Designing a minibinder against a Sorangium cellulosum sigma-70 domain protein

The target is the RNA polymerase sigma-70 region 2 domain-containing protein from Sorangium cellulosum.

Target sequence: MQTRRRKTAAVPERSTPKHPAIRIPVERILAERRWIAARVASGGVPRRDREDVVQAVIVAAWMAVEADRYRPDPSIAPRRALLGWLFGIVWRKVGHHVNRAWVRREIPMADPWSARPS

Starting binder sequence: SISEKQIKELLKSLEENKGKKNVELKAPFSKSKKYLVMKAPGKLTDDLLKQAKKEVKEAVKKNGGKSAFLNALVPVRKFLMKNFGEVELELIN

The two are predicted to dock like this:
């Protein structure tokens, strides 16, 4: 009956402790609004939708912090850790937005040199 | 703008919660069909409602524009936390 003990020996990688959760105030997230907006624009979100996506990012970050999901590496400078974490959220929200709009054909294909036949 | 609509719905939601056993504020979140919901345990009395509406209006006046809705939500959450001890934030369809 040694199979359980060998699985226990492999457990350290699966149970690596997470860094402590930090409850940053929502004002700290709002202070990065311009940075977030720049990343949302870079991600290809049309101007008319950017305010909506930026808001979605900020609220998602706020909710994640309140759910103890913000666990920055304490060896990384606090702002760098926050921006890295925020970038992950931006990437997911922009990706979801652009993909949904494309599927629903809500975003005009305004790129005049796109490969579509004219 | 969506911010203006969200603020109007937040104020309406505050009024609709007057006197209820618990607070459940609801505002449209985006162009999708989702809503941002803010819940707190406790009764929004006439006096507390007046204070909460004042917090929204002052926040919008001071920090309007693209972030007006978020700037209004922050003081409302702080107000609810101060008066009721906990606040939960959700996104629902």
């Amino acid at each position: 009956m040694q199979t359980r003990r060998r699985k226990t020996a492999a457990v350290p990688e699966r149970s690596t402790p997470k860094h402590p959760a930090i409850r940053i105030p929502v004002e700290r997230i709002l202070a990065e609004r311009r940075w977030i907006a720049a990343r949302v624009a870079s991600g290809g979100v049309p101007r008319r939708d950017r305010e909506d996506v930026v808001q979605a990012v900020i609220v998602a970050a706020w909710m994640a912090v309140e759910a103890d999901r913000y666990r920055p590496d304490p060896s990384i400078a606090p702002r760098r850790a926050l921006l890295g974490w925020l970038f992950g959220i931006v990437w997911r929200k922009v990706g979801h937005h652009v993909n949904r709009a494309w599927v629903r054909r809500e975003i005009p294909m305004a790129d005049p040199w796109s490969a579509r036949p004219s | 703008s969506i911010s203006e609509k969200q603020i109007k719905e937040l104020l309406k939601s505050l009024e609709e919660n007057k006197g209820k056993k618990n607070v459940e504020l609801k505002a449209p979140f985006s162009k999708s069909k989702k809503y941002l919901v803010m819940k707190a345990p406790g009764k929004l009395t006439d006096d507390l409602l007046k204070q909460a509406k004042k917090e929204v209006k002052e926040a919008v006046k001071k920090n309007g524009g693209k972030s007006a809705f978020l700037n209004a939500l922050v003081p409302v959450r702080k107000f609810l936390m101060k008066n009721f001890g906990e606040v939960e934030l959700e996104l629902i369809n």

All structures and binding outcomes described here are computed predictions, not measurements.

1. The first substitution is S67D, in a binder loop where serine forms a hydrogen bond with target R33. Predicted affinity is about the same, and the starting design remains the running best. The aspartate lies against R33 and forms a salt bridge, but this charge pair may gain little over a hydrogen bond once the cost of shedding water is paid.

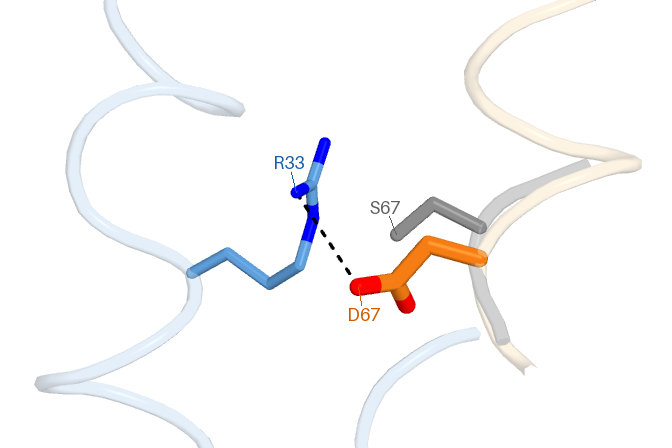
S67D beside target R33, with the old side chain in gray, the new one in orange and target residues in blue. In every panel, a dashed line is a polar contact in that particular model; the text counts only contacts that most of the models share.

2. R77T replaces an arginine in binder helix 3 that rests against target W62 and E66 and forms a salt bridge with the latter. The modelled interaction gets weaker, so R77 stays. The variant has no reliable placement on the target. Threonine probably lacks both the reach to cover the tryptophan and the charge to pair with the glutamate.

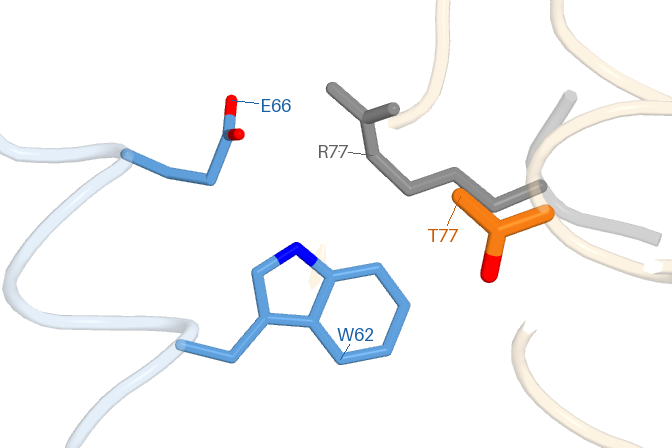
R77T with target W62 and E66.

3. In binder strand 3, L91E puts a charged residue in place of a leucine that touches target M63. Predicted binding is essentially unchanged, and the substitution is not kept. Glutamate still touches M63, perhaps through its methylene groups. Elsewhere, binder R77 loses its packing against target E66, and binder K34 comes near the like-charged target K93.

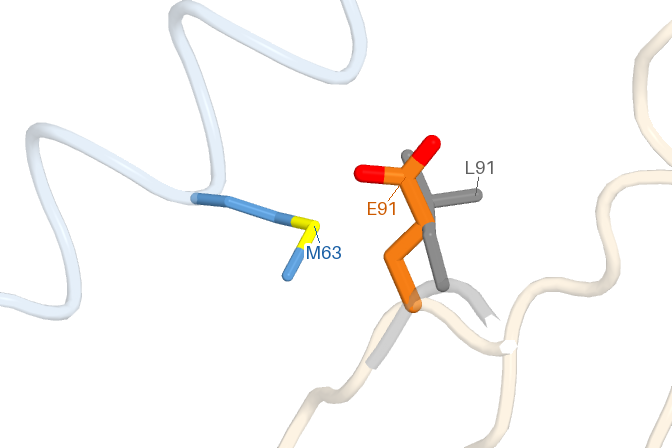
L91E with target M63.

4. I2F enlarges a residue in binder helix 1 that only grazes target E51 and D52. The modelled interaction holds level, leaving the running best as it is. Phenylalanine finds no lasting contact, plausibly because a nonpolar ring offers little to an acidic patch. Target Q55 loses its hydrogen bond with binder Q6 and gains a backbone hydrogen bond with binder F29.

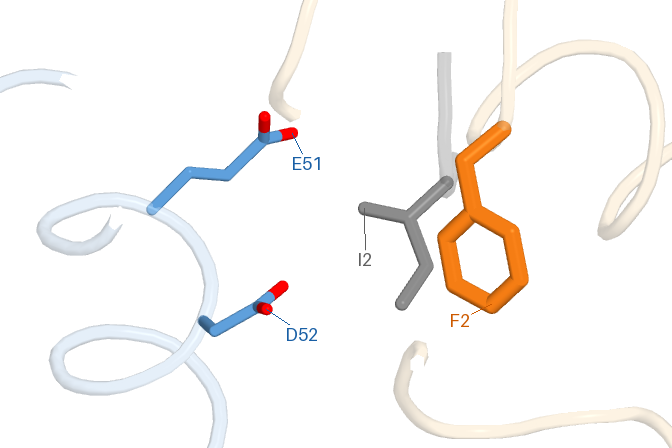
I2F with target E51 and D52.

5. V74W and K78R come together in binder helix 3, where V74 contacts target V26 and K78 forms a salt bridge with target E27. The pair is predicted to diminish binding, and both are dropped. No dependable bound arrangement emerges. Since arginine preserves the charge, crowding by tryptophan is a reasonable suspicion, but the two effects cannot be separated.

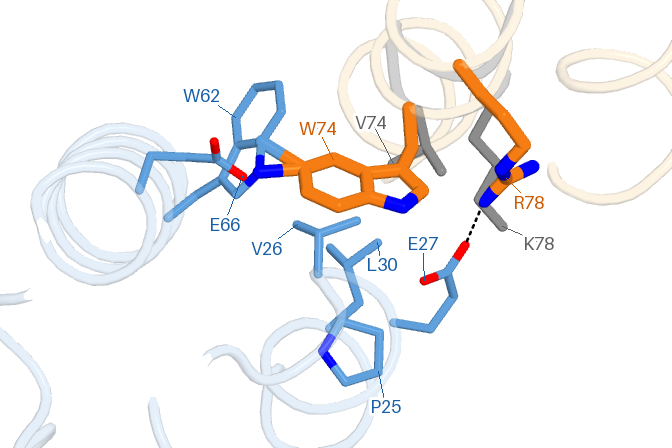
V74W and K78R with target residues including V26, E27, L30 and W62.

6. N71Y, also in binder helix 3, replaces an asparagine that hardly reaches target L30. Predicted affinity is higher, and this variant becomes the running best. Tyrosine settles against L30, while binder V74 gains contact with target E27. The ring probably covers a nonpolar surface that the short, polar asparagine leaves open.

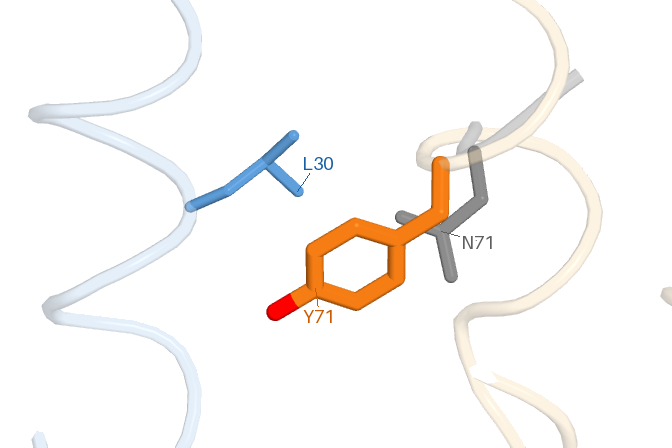
N71Y with target L30.

7. Y71A removes that ring from target L30, while E90F replaces a glutamate in binder strand 3 that brushes target M63. The modelled interaction gets much weaker, and the variant is set aside. Its position on the target is uncertain. Losing the cover over L30 is a plausible cause, although this variant alone cannot assign the loss to either substitution.

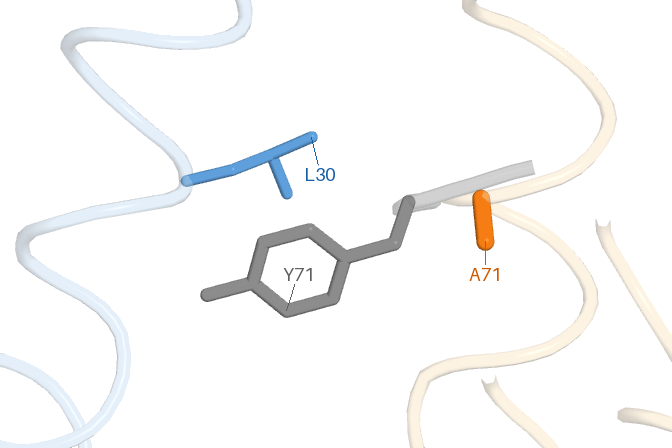
Y71A with target L30.

8. E90F now comes with I2R. In the running best, binder I2 lies against target E51, and binder E90 skims target M63. Together the substitutions are predicted to boost binding, and both are carried forward. R2 forms a salt bridge with target D52 and a hydrogen bond with target Q55, whereas F90 remains marginal to M63. Binder K31 loses a backbone hydrogen bond to D52. Arginine seems well matched to this acidic patch, though its contribution is not isolated. The result also suggests that Y71A is the main liability in variant 7.

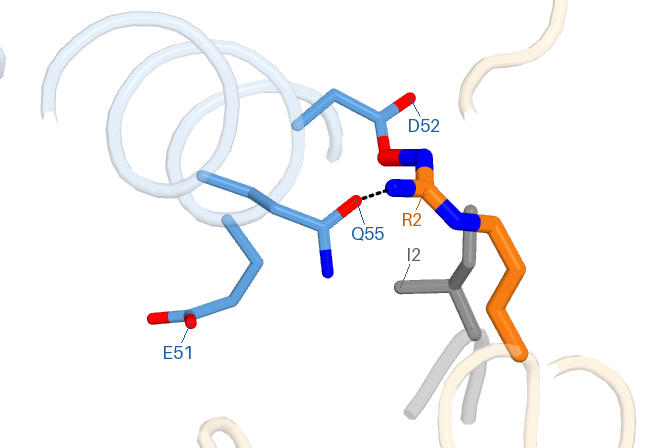
I2R with target E51, D52 and Q55.

9. L73R introduces a charge into binder helix 3, where leucine sits against target W62. Predicted affinity is far lower, so L73 stays. The prediction settles on no clear complex. Although arginine serves beside the same tryptophan at binder position 77, position 73 may be too enclosed for a long, charged side chain.

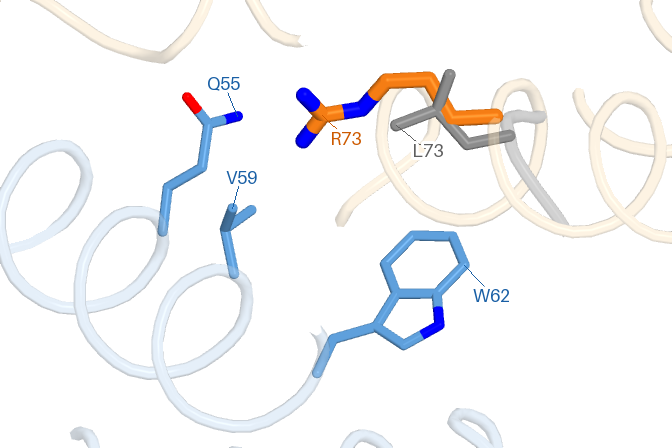
L73R, overlaid on the running best's pose, with target Q55, V59 and W62.

10. L70F and L73N alter two leucines of binder helix 3: L70 contacts target L30, Q55 and I58, and L73 contacts target W62. This combination is predicted to diminish binding sharply and is not kept. There is no trustworthy structure from which to read new contacts. Phenylalanine may crowd its site, asparagine may give up nonpolar contact with W62, or both may happen.

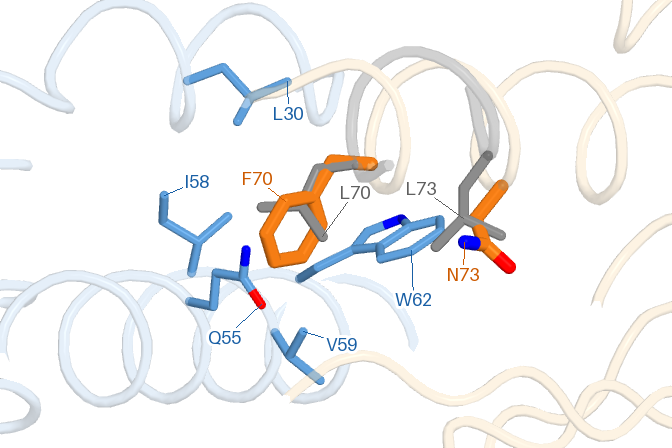
L70F and L73N with target L30, Q55, I58, V59 and W62.

11. In binder strand 3, L89Q changes a leucine that nestles against target W62 and M63. The modelled interaction becomes far weaker, and leucine is retained. How this variant would dock is unresolved. Glutamine is roughly the size of leucine, so the likely difficulty is polarity: its amide would give up water for largely nonpolar neighbours.

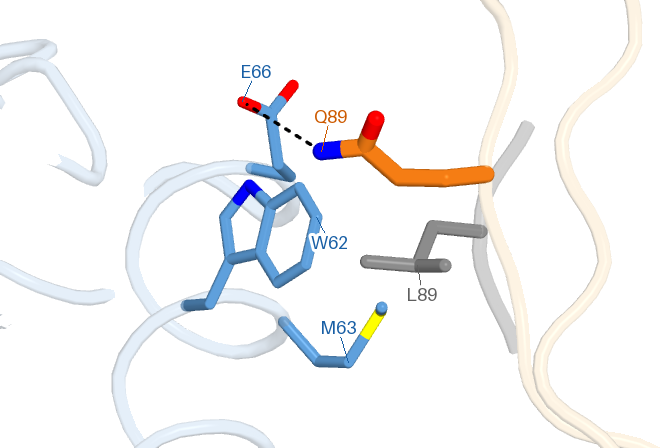
L89Q with target W62, M63 and E66.

12. L91A shortens the nearby binder leucine that touches target M63. Predicted affinity is lower, and the running best stands. Alanine still reaches M63 but presumably covers less of it. Given that glutamate is tolerated here in the starting design, side-chain length may matter more at this position than a strictly nonpolar character.

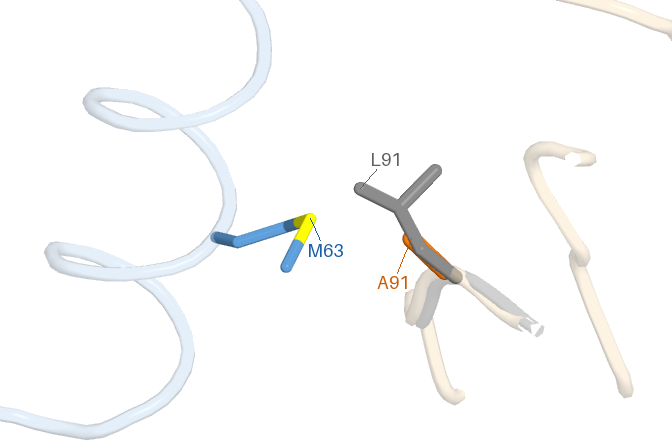
L91A with target M63.

13. L70S shrinks the binder residue that meets target L30, Q55 and I58, and L89F enlarges the one that meets target W62 and M63. The result is a much weaker modelled interaction, and neither is adopted. The binding geometry is left in doubt. Serine could leave a gap and phenylalanine could fit poorly, but their shares of the loss are unknown.

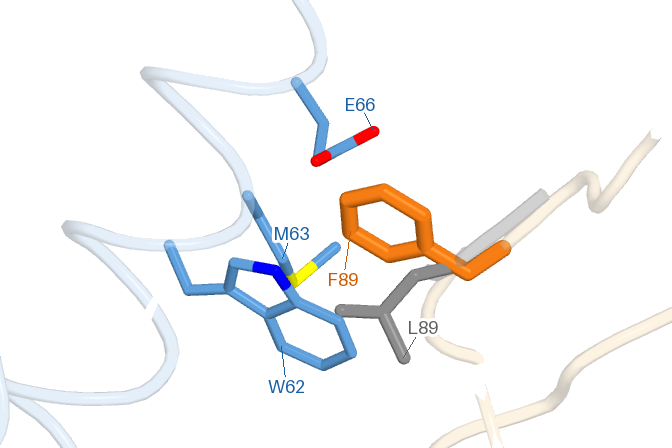
L89F with target W62, M63 and E66.

14. L70I exchanges the binder leucine facing target L30, Q55 and I58 for its isomer. The modelled interaction gets stronger, and I70 joins the running best. Isoleucine keeps those neighbours and adds target V59, which binder L36 now contacts as well. With size and polarity nearly constant, the gain probably comes from shape, as branching closer to the backbone seems to suit this surface.

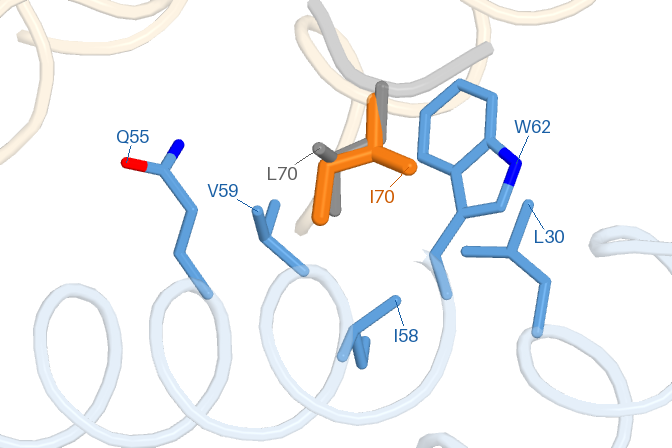
L70I with target L30, Q55, I58, V59 and W62.

15. L73F places an aromatic ring where the binder's leucine meets target W62. It is predicted to diminish binding greatly and is discarded. Phenylalanine still touches W62, and binder V74 gains contact with it too, so the contacts do not explain the loss. One possibility is that the larger ring strains a close fit.

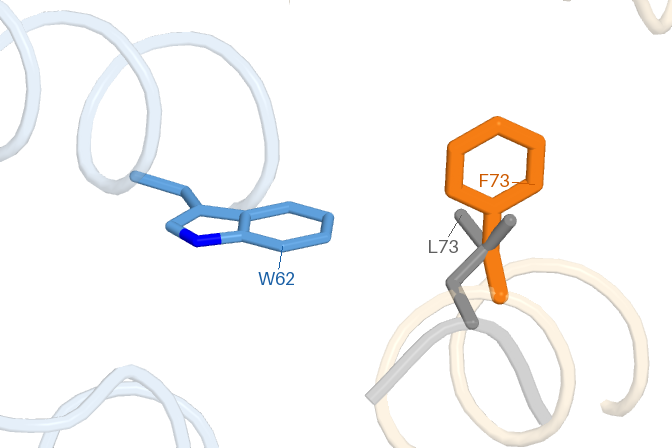
L73F with target W62.

16. L73I and R77E change two binder residues that lean on target W62, with R77 also forming a salt bridge to target E66. Predicted affinity is much lower, and both are left behind. The variant cannot be placed with any certainty. Glutamate would be expected to repel E66, and isoleucine may fit W62 differently, but neither effect is tested alone.

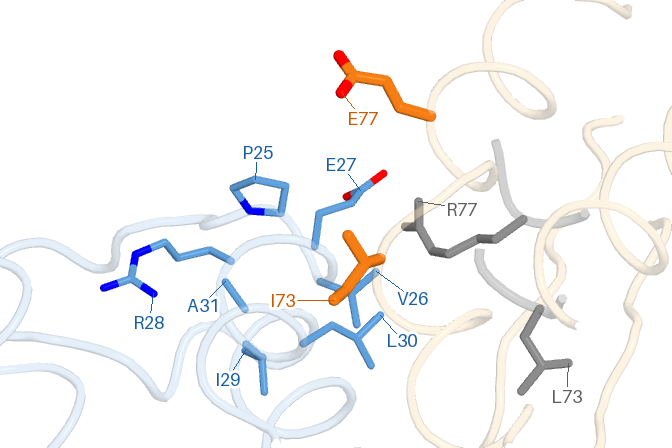
L73I and R77E, overlaid on the running best's pose, with target residues P25 through A31.

17. S3N lengthens a serine in binder helix 1 that has no consistent contact with the target. This substitution is predicted to boost binding and enters the running best. Asparagine just reaches target E51 and Q55. An amide is compatible with those polar neighbours, though such faint contacts do not fully account for the gain.

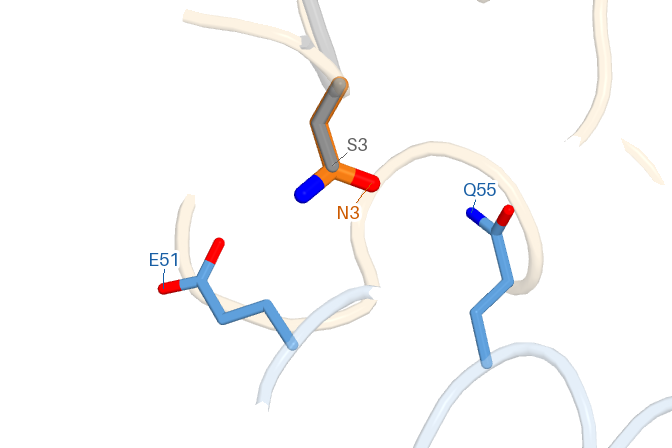
S3N with target E51 and Q55.

18. K57E reverses a charge in binder helix 2, at a position with no regular partner on the target. Predicted affinity shows no clear change, and lysine stays. Glutamate likewise makes no lasting contact, so the charge here is probably too distant to matter much.

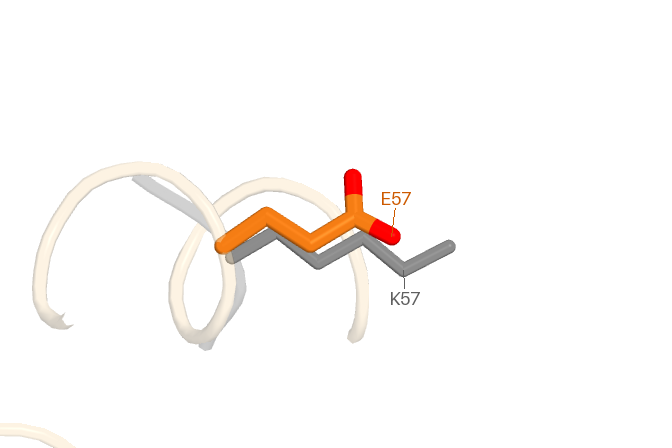
K57E, with no target residue close enough to be drawn.

19. F69Y adds a hydroxyl to a residue of binder helix 3 that grazes target Q55, and L91V shortens the binder leucine beside target M63. The modelled interaction gets far weaker, and neither is kept. Y69 still only grazes Q55, and V91 still touches M63. However, binder F29 and I70 lose their packing against Q55, and binder L36 shifts from target V59 to W62 and M63. This rearrangement may underlie the loss, and either substitution could contribute.

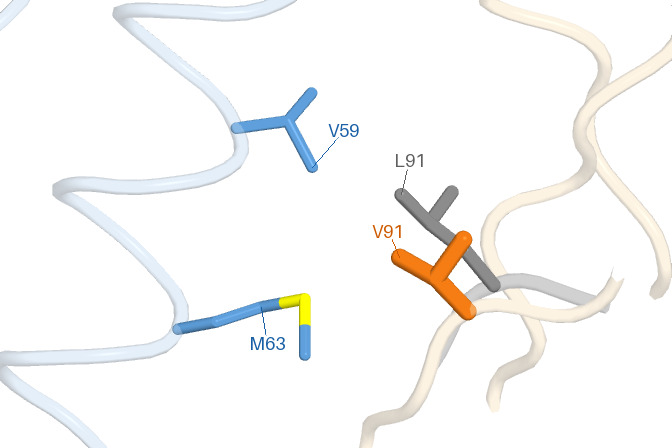
L91V with target V59 and M63.

The overall best design is variant 17, which carries I2R, S3N, L70I, N71Y and E90F. Its predicted affinity is far higher than that of the starting design, and its interface is modelled with confidence.

Final binder sequence: SRNEKQIKELLKSLEENKGKKNVELKAPFSKSKKYLVMKAPGKLTDDLLKQAKKEVKEAVKKNGGKSAFIYALVPVRKFLMKNFGEVELFLIN

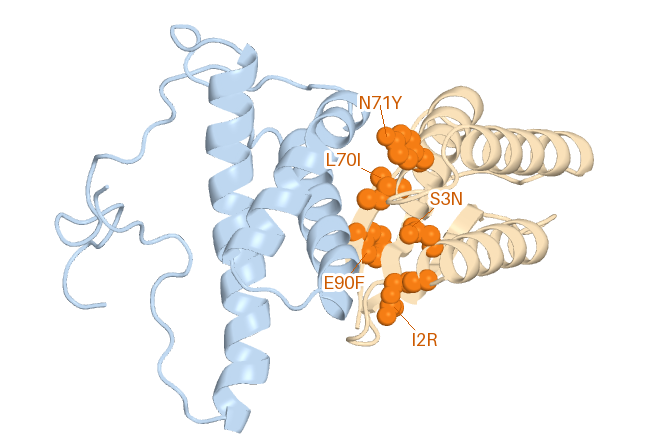
The whole final complex, with the target in pale blue, the binder in pale orange and the side chains that differ from the start as orange spheres.

The predictions favor a binder that covers the nonpolar surface of the target's helices with closely fitted side chains. Isoleucine suits binder position 70, against target L30, Q55, I58 and V59, and tyrosine suits position 71, over target L30. Leucine fares best among the residues tried at binder positions 73 and 89, against target W62 and, for 89, M63. Binder position 91 appears to need enough length to cover M63. Binder F29 and L36, around target V59, and V74, against target V26, complete this surface, although none is varied alone.

Around that core, the predictions favor positive binder residues facing the target's acids: R2 with D52, K31 with D49, R77 with E66 and K78 with E27. The amides of binder N3 and Q6 suit the neighbourhood of target Q55. The changes to avoid are arginine or phenylalanine at binder position 73, a polar residue such as glutamine at 89, a very short side chain at 91, and the loss of R77. Added bulk or an extra contact does not by itself raise predicted affinity, since the side chain also has to fit its site.